Antibody substitutions against a charged and aromatic face of a glutaredoxin family protein

The site on this glutaredoxin family protein posed a problem of mixed chemistry. Acidic and basic side chains lay close together among aromatic rings, so a binder had to cover nonpolar surface while accommodating charges of both signs. The binder was an antibody Fv, numbered here sequentially along each chain.

Target sequence: MAIPDVVLLTKADCHLCTEARAAVERVTKSLGVQWTEQRIDSDPQLQERFAEEIPVVLVNGIQRDFWKIDEERLTRTLKKVLES

Starting Fv: VH: QVQLVQSGAEVKKPGASVKVSCKASGYSFEYSIIHWVRQAPGQGLEWMGRILALYDTTKYAPRLQDRVTMTRDTSTSTVYMELSSLRSEDTAVYYCARYIRYTSPLGYWGQGTTVTVSS VL: DVVMTQSPLSLPVTLGQPASISCKSSQSLSLPLVKGDLNWFQQRPGQSPRRLIYEISKRDSGVPDRFSGSGSGTDFTLKISRVEAEDVGVYYCMQHLHSPYTFGQGTRLEIK

The predicted pose of the binder on its target:
Amino acid sequence: MAIPDVVLLTKADCHLCTEARAAVERVTKSLGVQWTEQRIDSDPQLQERFAEEIPVVLVNGIQRDFWKIDEERLTRTLKKVLES
Amino acid sequence: QVQLVQSGAEVKKPGASVKVSCKASGYSFEYSIIHWVRQAPGQGLEWMGRILALYDTTKYAPRLQDRVTMTRDTSTSTVYMELSSLRSEDTAVYYCARYIRYTSPLGYWGQGTTVTVSS
Amino acid sequence: DVVMTQSPLSLPVTLGQPASISCKSSQSLSLPLVKGDLNWFQQRPGQSPRRLIYEISKRDSGVPDRFSGSGSGTDFTLKISRVEAEDVGVYYCMQHLHSPYTFGQGTRLEIK
């Protein structure tokens, strides 16, 4: 039974981040999965890779969604990890 | 199905500009990330940059950033790549390629647009 | 820029035999939170490139299971378990962790 590592990447002055947090919280709570938030503001490598795509959802280190989070698809992604 | 259809071949003189279009169909254009990749004759692939349709924001390869401009027209689901101050070494096939949501970039490619720069 | 170095650059293979292509990056493609920013593309003669492998080892839709990818850090491999005639073309690895995105120089696979 695999436990998904769910990370939401965010930054300061991020207008989409409030709804993204709510979306990730709703999905993960419904599945009993934990998630964490990672600010990128002081991490030059994460900024280089992600700054224009924030907010970003990573599952097991892989980008699975960005900007406006599709809750149905994230749910399917996490279920596949849990069932593996 | 997602399709990317590019504009036709172009012949240009050195110093001119070229503007290549890439029309996307299938899924929502708003959440599209469109990349441009070129291939000189007999050569490998070179990433030129990308445009994020939602925010109309761009990232360019440093080698090209002073000469390349990418824009989008959401009403026609079309992305444009303009390369200015053309040189003979800009002769290449120019491809647009699209991010497949949740499977990484460059999942769908256009048919390519041949740009020939000759003096 | 991250340099992606492929070997071999020319790969003649007998039909039905395995083939293996190496791709090495000049910088690690692993960060503490991010992995899988390594892809493989196939370009058949006269065609646009086609993605074969994404996330290091996942086959794209419609890609035969004779293709497999593996690796981590700086060392990555594309394998073809039994080469078929339609596999002729040029194969490229690509990283998209570091900007600009960069490709290997390509490996030309030919049937000998």

All structures and outcomes were computed predictions, and none was tested by experiment.

In the starting model, the heavy chain covered target F66 and W67 and formed salt bridges with target E52 and D65. The light chain lay against target R49, F50, G61 and I62. Each mutant was built on the running best and compared with it.

The binder was altered by light K58Q, which tightened its predicted grip on the target. The lysine, in CDR-L2, had held a positive charge near target R64. Glutamine instead hydrogen-bonded to that arginine and rested against target I62, while light Y54 also gained a hydrogen bond to R64. Exchanging repulsion for a neutral polar contact probably explained the gain, and the substitution was carried forward.

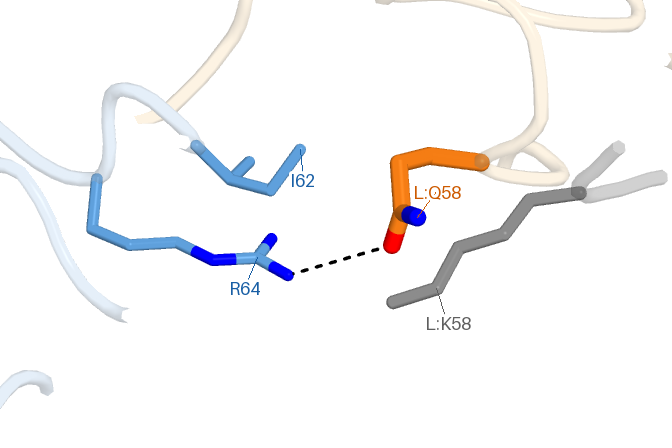
Light K58Q beside target I62 and R64, with the old side chain in gray, the new in orange and target residues in blue. Here and below, any dashes link polar atoms that lie close in one sampled model; the description keeps to bonds found in a majority of the models.

Predicted affinity after heavy R101K/Y102D stood above that of the running best. In CDR-H3, the lysine preserved the salt bridge to target D65 and the hydrogen bond to the backbone of K68, adding another to the backbone of F66. The aspartate gave up the tyrosine's contacts with target D65 and D70, but lay against R64 and R73 and made a backbone hydrogen bond with R64. An acid plausibly suited these arginines, although neither substitution was tested alone. Both were kept.

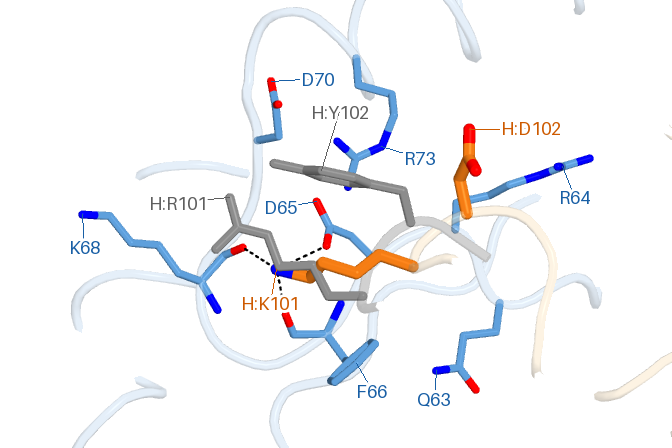
Heavy R101K/Y102D with target R64, D65, F66, K68 and R73 among the surrounding residues.

The mutant combining heavy I33E/K101R with light K35F was assessed next, and its modelled binding was far weaker than that of the running best. Heavy I33 had nestled against target E53, F66 and W67, whereas glutamate lost this packing and brought a like charge near E53. Heavy R101 lost the bond to the backbone of target F66, and light F35 kept its backbone pairing with target G61. The new acid was a likely cause, but was not isolated. The mutant was discarded.

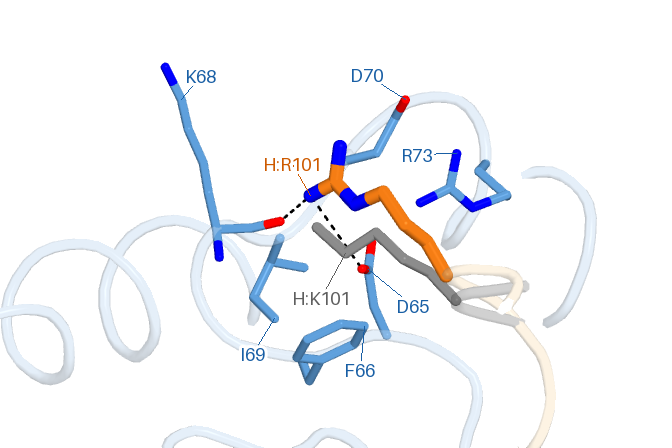
Heavy K101R near target D65, F66, K68 and R73.

For light S30I, computed affinity held about steady. The serine, in CDR-L1, had no persistent target contact, and isoleucine only grazed target Q45, presumably burying too little surface to matter. Serine was retained.

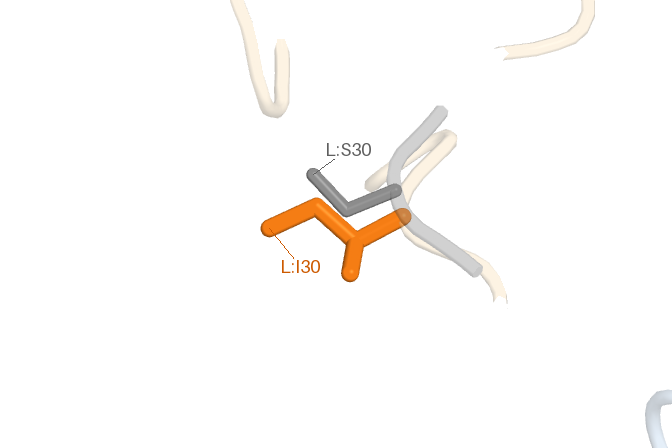
Light S30I, with no target residue near enough to be drawn.

Heavy I33M and light D37W were introduced together, and the predicted grip loosened greatly. Methionine still met target E53 and F66 but no longer W67. Tryptophan replaced the aspartate's salt bridge to target R49 with packing against R49 and F50, and heavy Y99 lost its hydrogen bond to target E53. Either side chain might have fitted poorly, and neither was kept.

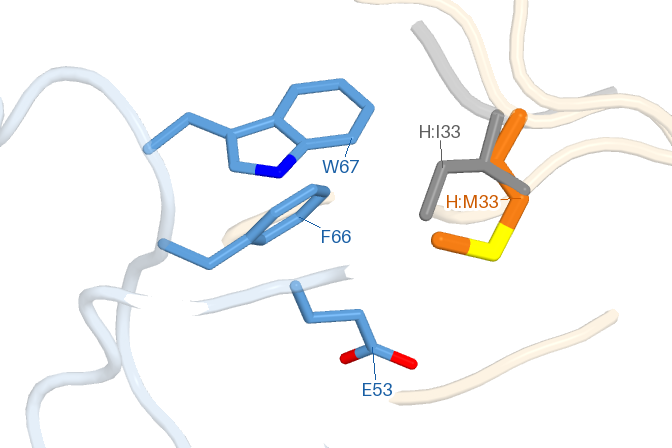
Heavy I33M beside target E53, F66 and W67.

After heavy L52W, modelled affinity stood below that of the running best. Both side chains at this CDR-H2 position touched target E52 and W67, so the ring gained no new partner, while the bond from heavy Y99 to target E53 disappeared. The extra bulk may have disturbed its neighbours, and leucine stayed.

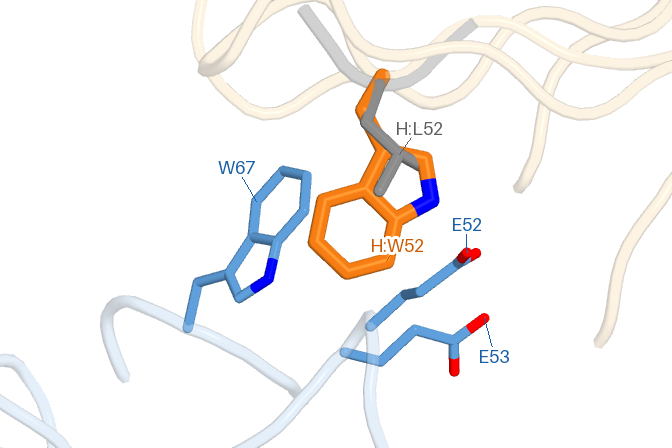
Heavy L52W beside target E52, E53 and W67.

The heavy Y55L/T103R mutant was predicted to bind more weakly than the running best. Leucine only brushed target W67, against which the tyrosine had packed. Arginine replaced a marginal threonine contact with a positive charge near target R64. Lost aromatic packing and added repulsion could each have contributed, and the pair was dropped.

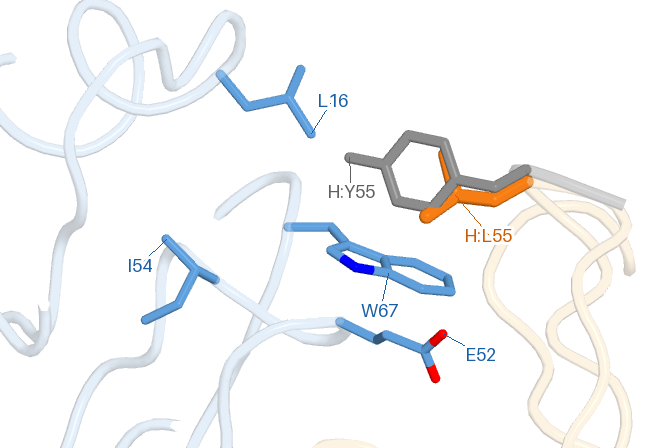
Heavy Y55L with target L16, E52, I54 and W67.

For light D37F, predicted affinity improved. Phenylalanine surrendered the salt bridge to target R49 and lay against both R49 and F50. An aromatic ring can pack along an arginine without the cost of desolvating a carboxylate, which may have helped here. Tryptophan had reached the same residues, so the earlier loss might have reflected its greater size or the accompanying heavy I33M. This mutant became the running best.

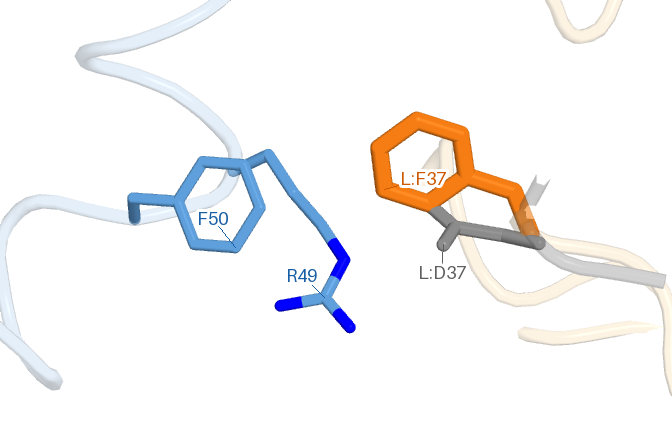
Light D37F beside target R49 and F50.

The binder was then altered by light H98Y, and its modelled grip loosened. The histidine, in CDR-L3, had no stable contact, whereas tyrosine hydrogen-bonded to target Q45. Salt bridges appeared elsewhere, but light Y54 lost its bond to target R64 and light Q58 its contact with target I62. These mixed changes did not clearly explain the decline, and the substitution was set aside.

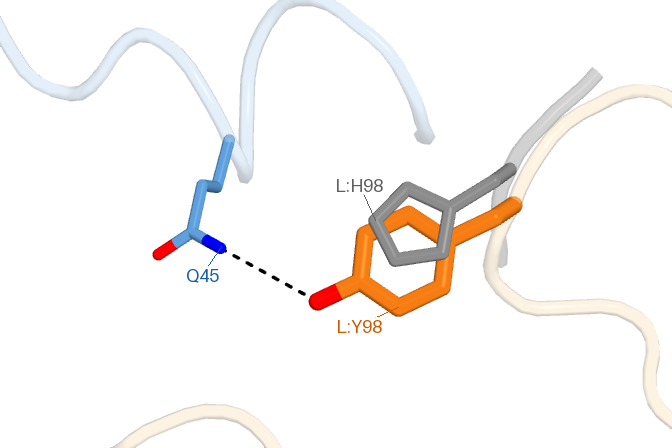
Light H98Y beside target Q45.

Computed affinity after light K35I/H98Y stood roughly level with that of the running best. Tyrosine again bonded to target Q45, while isoleucine preserved the lysine's backbone pairing with target G61 and also reached I62. Since H98Y alone had been unfavourable, isoleucine appeared to offset its cost. The pair was not adopted.

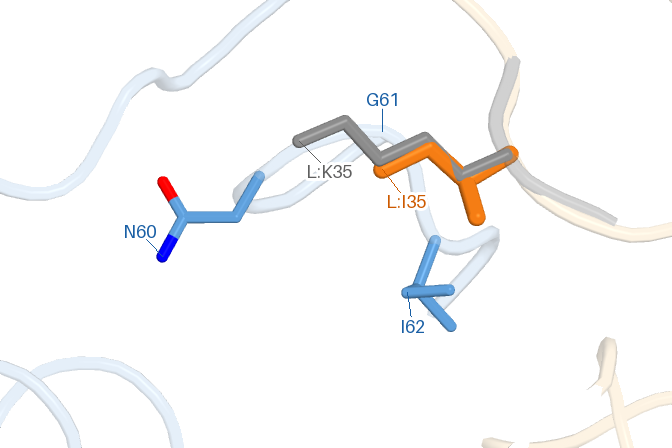
Light K35I beside target N60, G61 and I62.

When heavy Y99Q/S104G was combined with light K35I, predicted binding was stronger than that of the running best. Heavy Q99 exchanged the tyrosine's contacts with target Q63 and F66 for a hydrogen bond to E53, and heavy K101 gained packing against target R73. Heavy position 104 made no lasting contact as either residue, and light I35 held target G61 as lysine had. The previous mutant suggested a contribution from isoleucine, but the credit could not be divided. All three were carried forward.

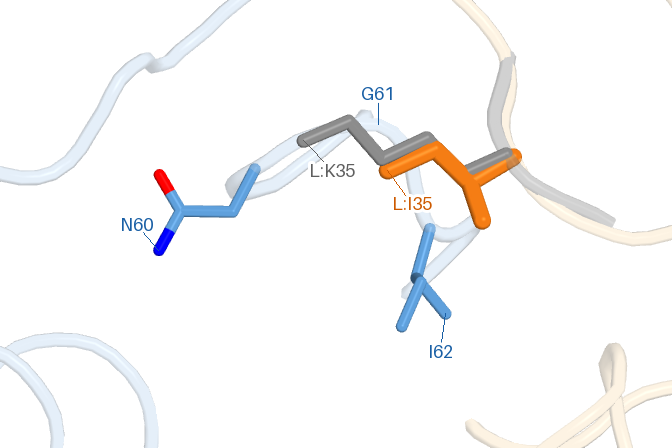
Light K35I with the target loop residues N60, G61 and neighbouring I62.

For light L31T, computed affinity declined sharply. Threonine still touched target Q45, as leucine had, so the local contact did not account for the loss. Elsewhere, some contacts formed while the hydrogen bonds from heavy Q99 to target E53 and from light Y54 to target R64 vanished. The leucine may have helped to seat CDR-L1, and it was retained.

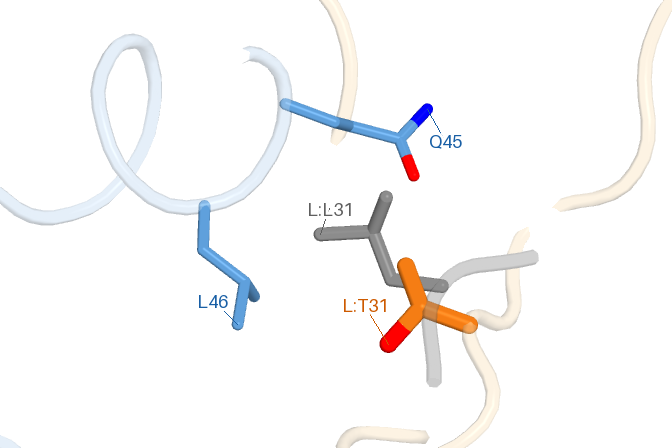
Light L31T beside target Q45 and L46.

Heavy Y55F/K101E left the predicted grip much as it was. Phenylalanine maintained the packing against target W67. Glutamate lost the salt bridge to target D65 and the bonds to the target backbone, yet remained against F66 and R73. Attraction to that arginine, or a gain from phenylalanine, might have compensated. Neither substitution was kept.

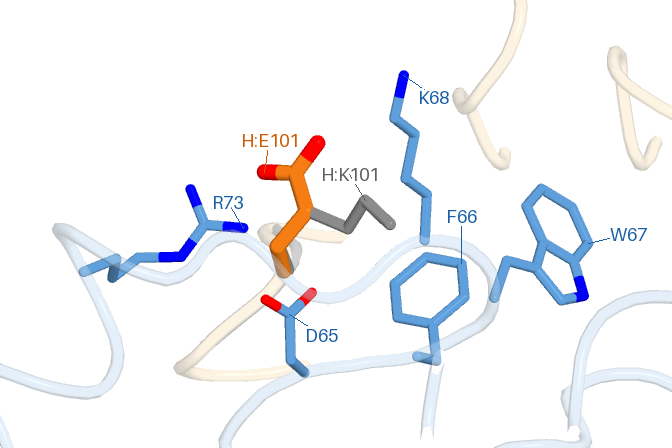
Heavy K101E among target D65, F66, W67, K68 and R73.

Modelled affinity after heavy Q99R stood about level with that of the running best. Arginine turned the hydrogen bond with target E53 into a salt bridge and reached Q63 and F66, but also approached the positive charge of target R49. The effects plausibly cancelled, and glutamine stayed.

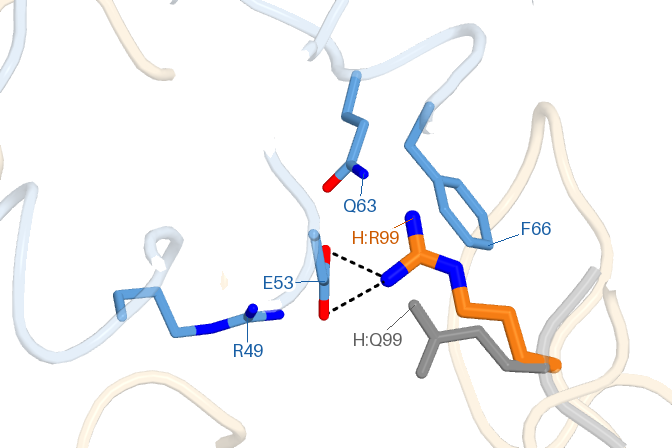
Heavy Q99R among target R49, E53, Q63 and F66.

The light L97V mutant was expected to bind on a par with the running best. Leucine had packed against target R49, which the shorter valine scarcely reached, suggesting that this contact contributed little. Leucine was kept.

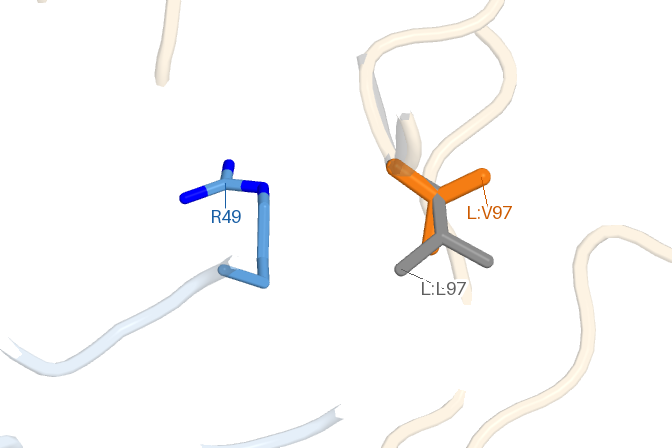
Light L97V beside target R49.

The best design overall carried heavy Y99Q/R101K/Y102D/S104G and light K35I/D37F/K58Q. It was predicted to bind far better than the starting Fv, and its interface was modelled with confidence.

Final Fv: VH: QVQLVQSGAEVKKPGASVKVSCKASGYSFEYSIIHWVRQAPGQGLEWMGRILALYDTTKYAPRLQDRVTMTRDTSTSTVYMELSSLRSEDTAVYYCARQIKDTGPLGYWGQGTTVTVSS VL: DVVMTQSPLSLPVTLGQPASISCKSSQSLSLPLVIGFLNWFQQRPGQSPRRLIYEISQRDSGVPDRFSGSGSGTDFTLKISRVEAEDVGVYYCMQHLHSPYTFGQGTRLEIK

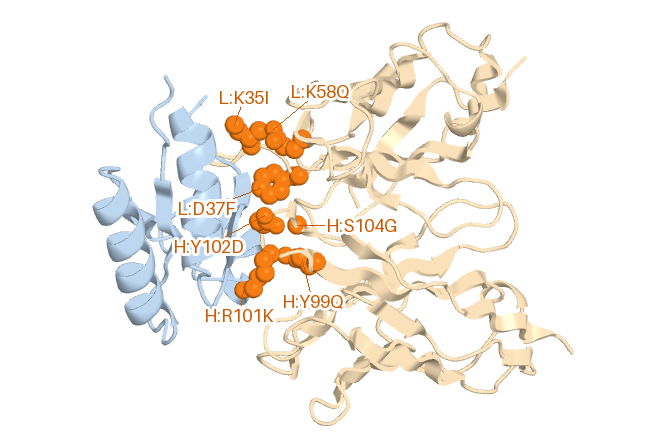
The final complex, with the target in pale blue, the binder in pale orange and side chains that differ from the start as orange spheres.

Taken together, the predictions favoured close nonpolar packing around target F66 and W67, with isoleucine at heavy 33, leucine at heavy 52 and an aromatic ring at heavy 55. On the light chain they favoured phenylalanine at 37 against target R49 and F50, leucine at 31, and probably isoleucine at 35, whose backbone paired with target G61 whichever side chain was tried. Near target R64 and R73, the preferred designs placed neutral polar or acidic groups, namely light Q58 and heavy D102. Heavy 99 accepted glutamine or arginine as a donor to target E53, while heavy K101 bridged to target D65, though that bridge appeared replaceable. The changes to avoid were extra bulk at heavy 52, threonine at light 31 and tyrosine alone at light 98. On the less direct evidence of combined substitutions, so were an acid at heavy 33 and added positive charge beside target R64.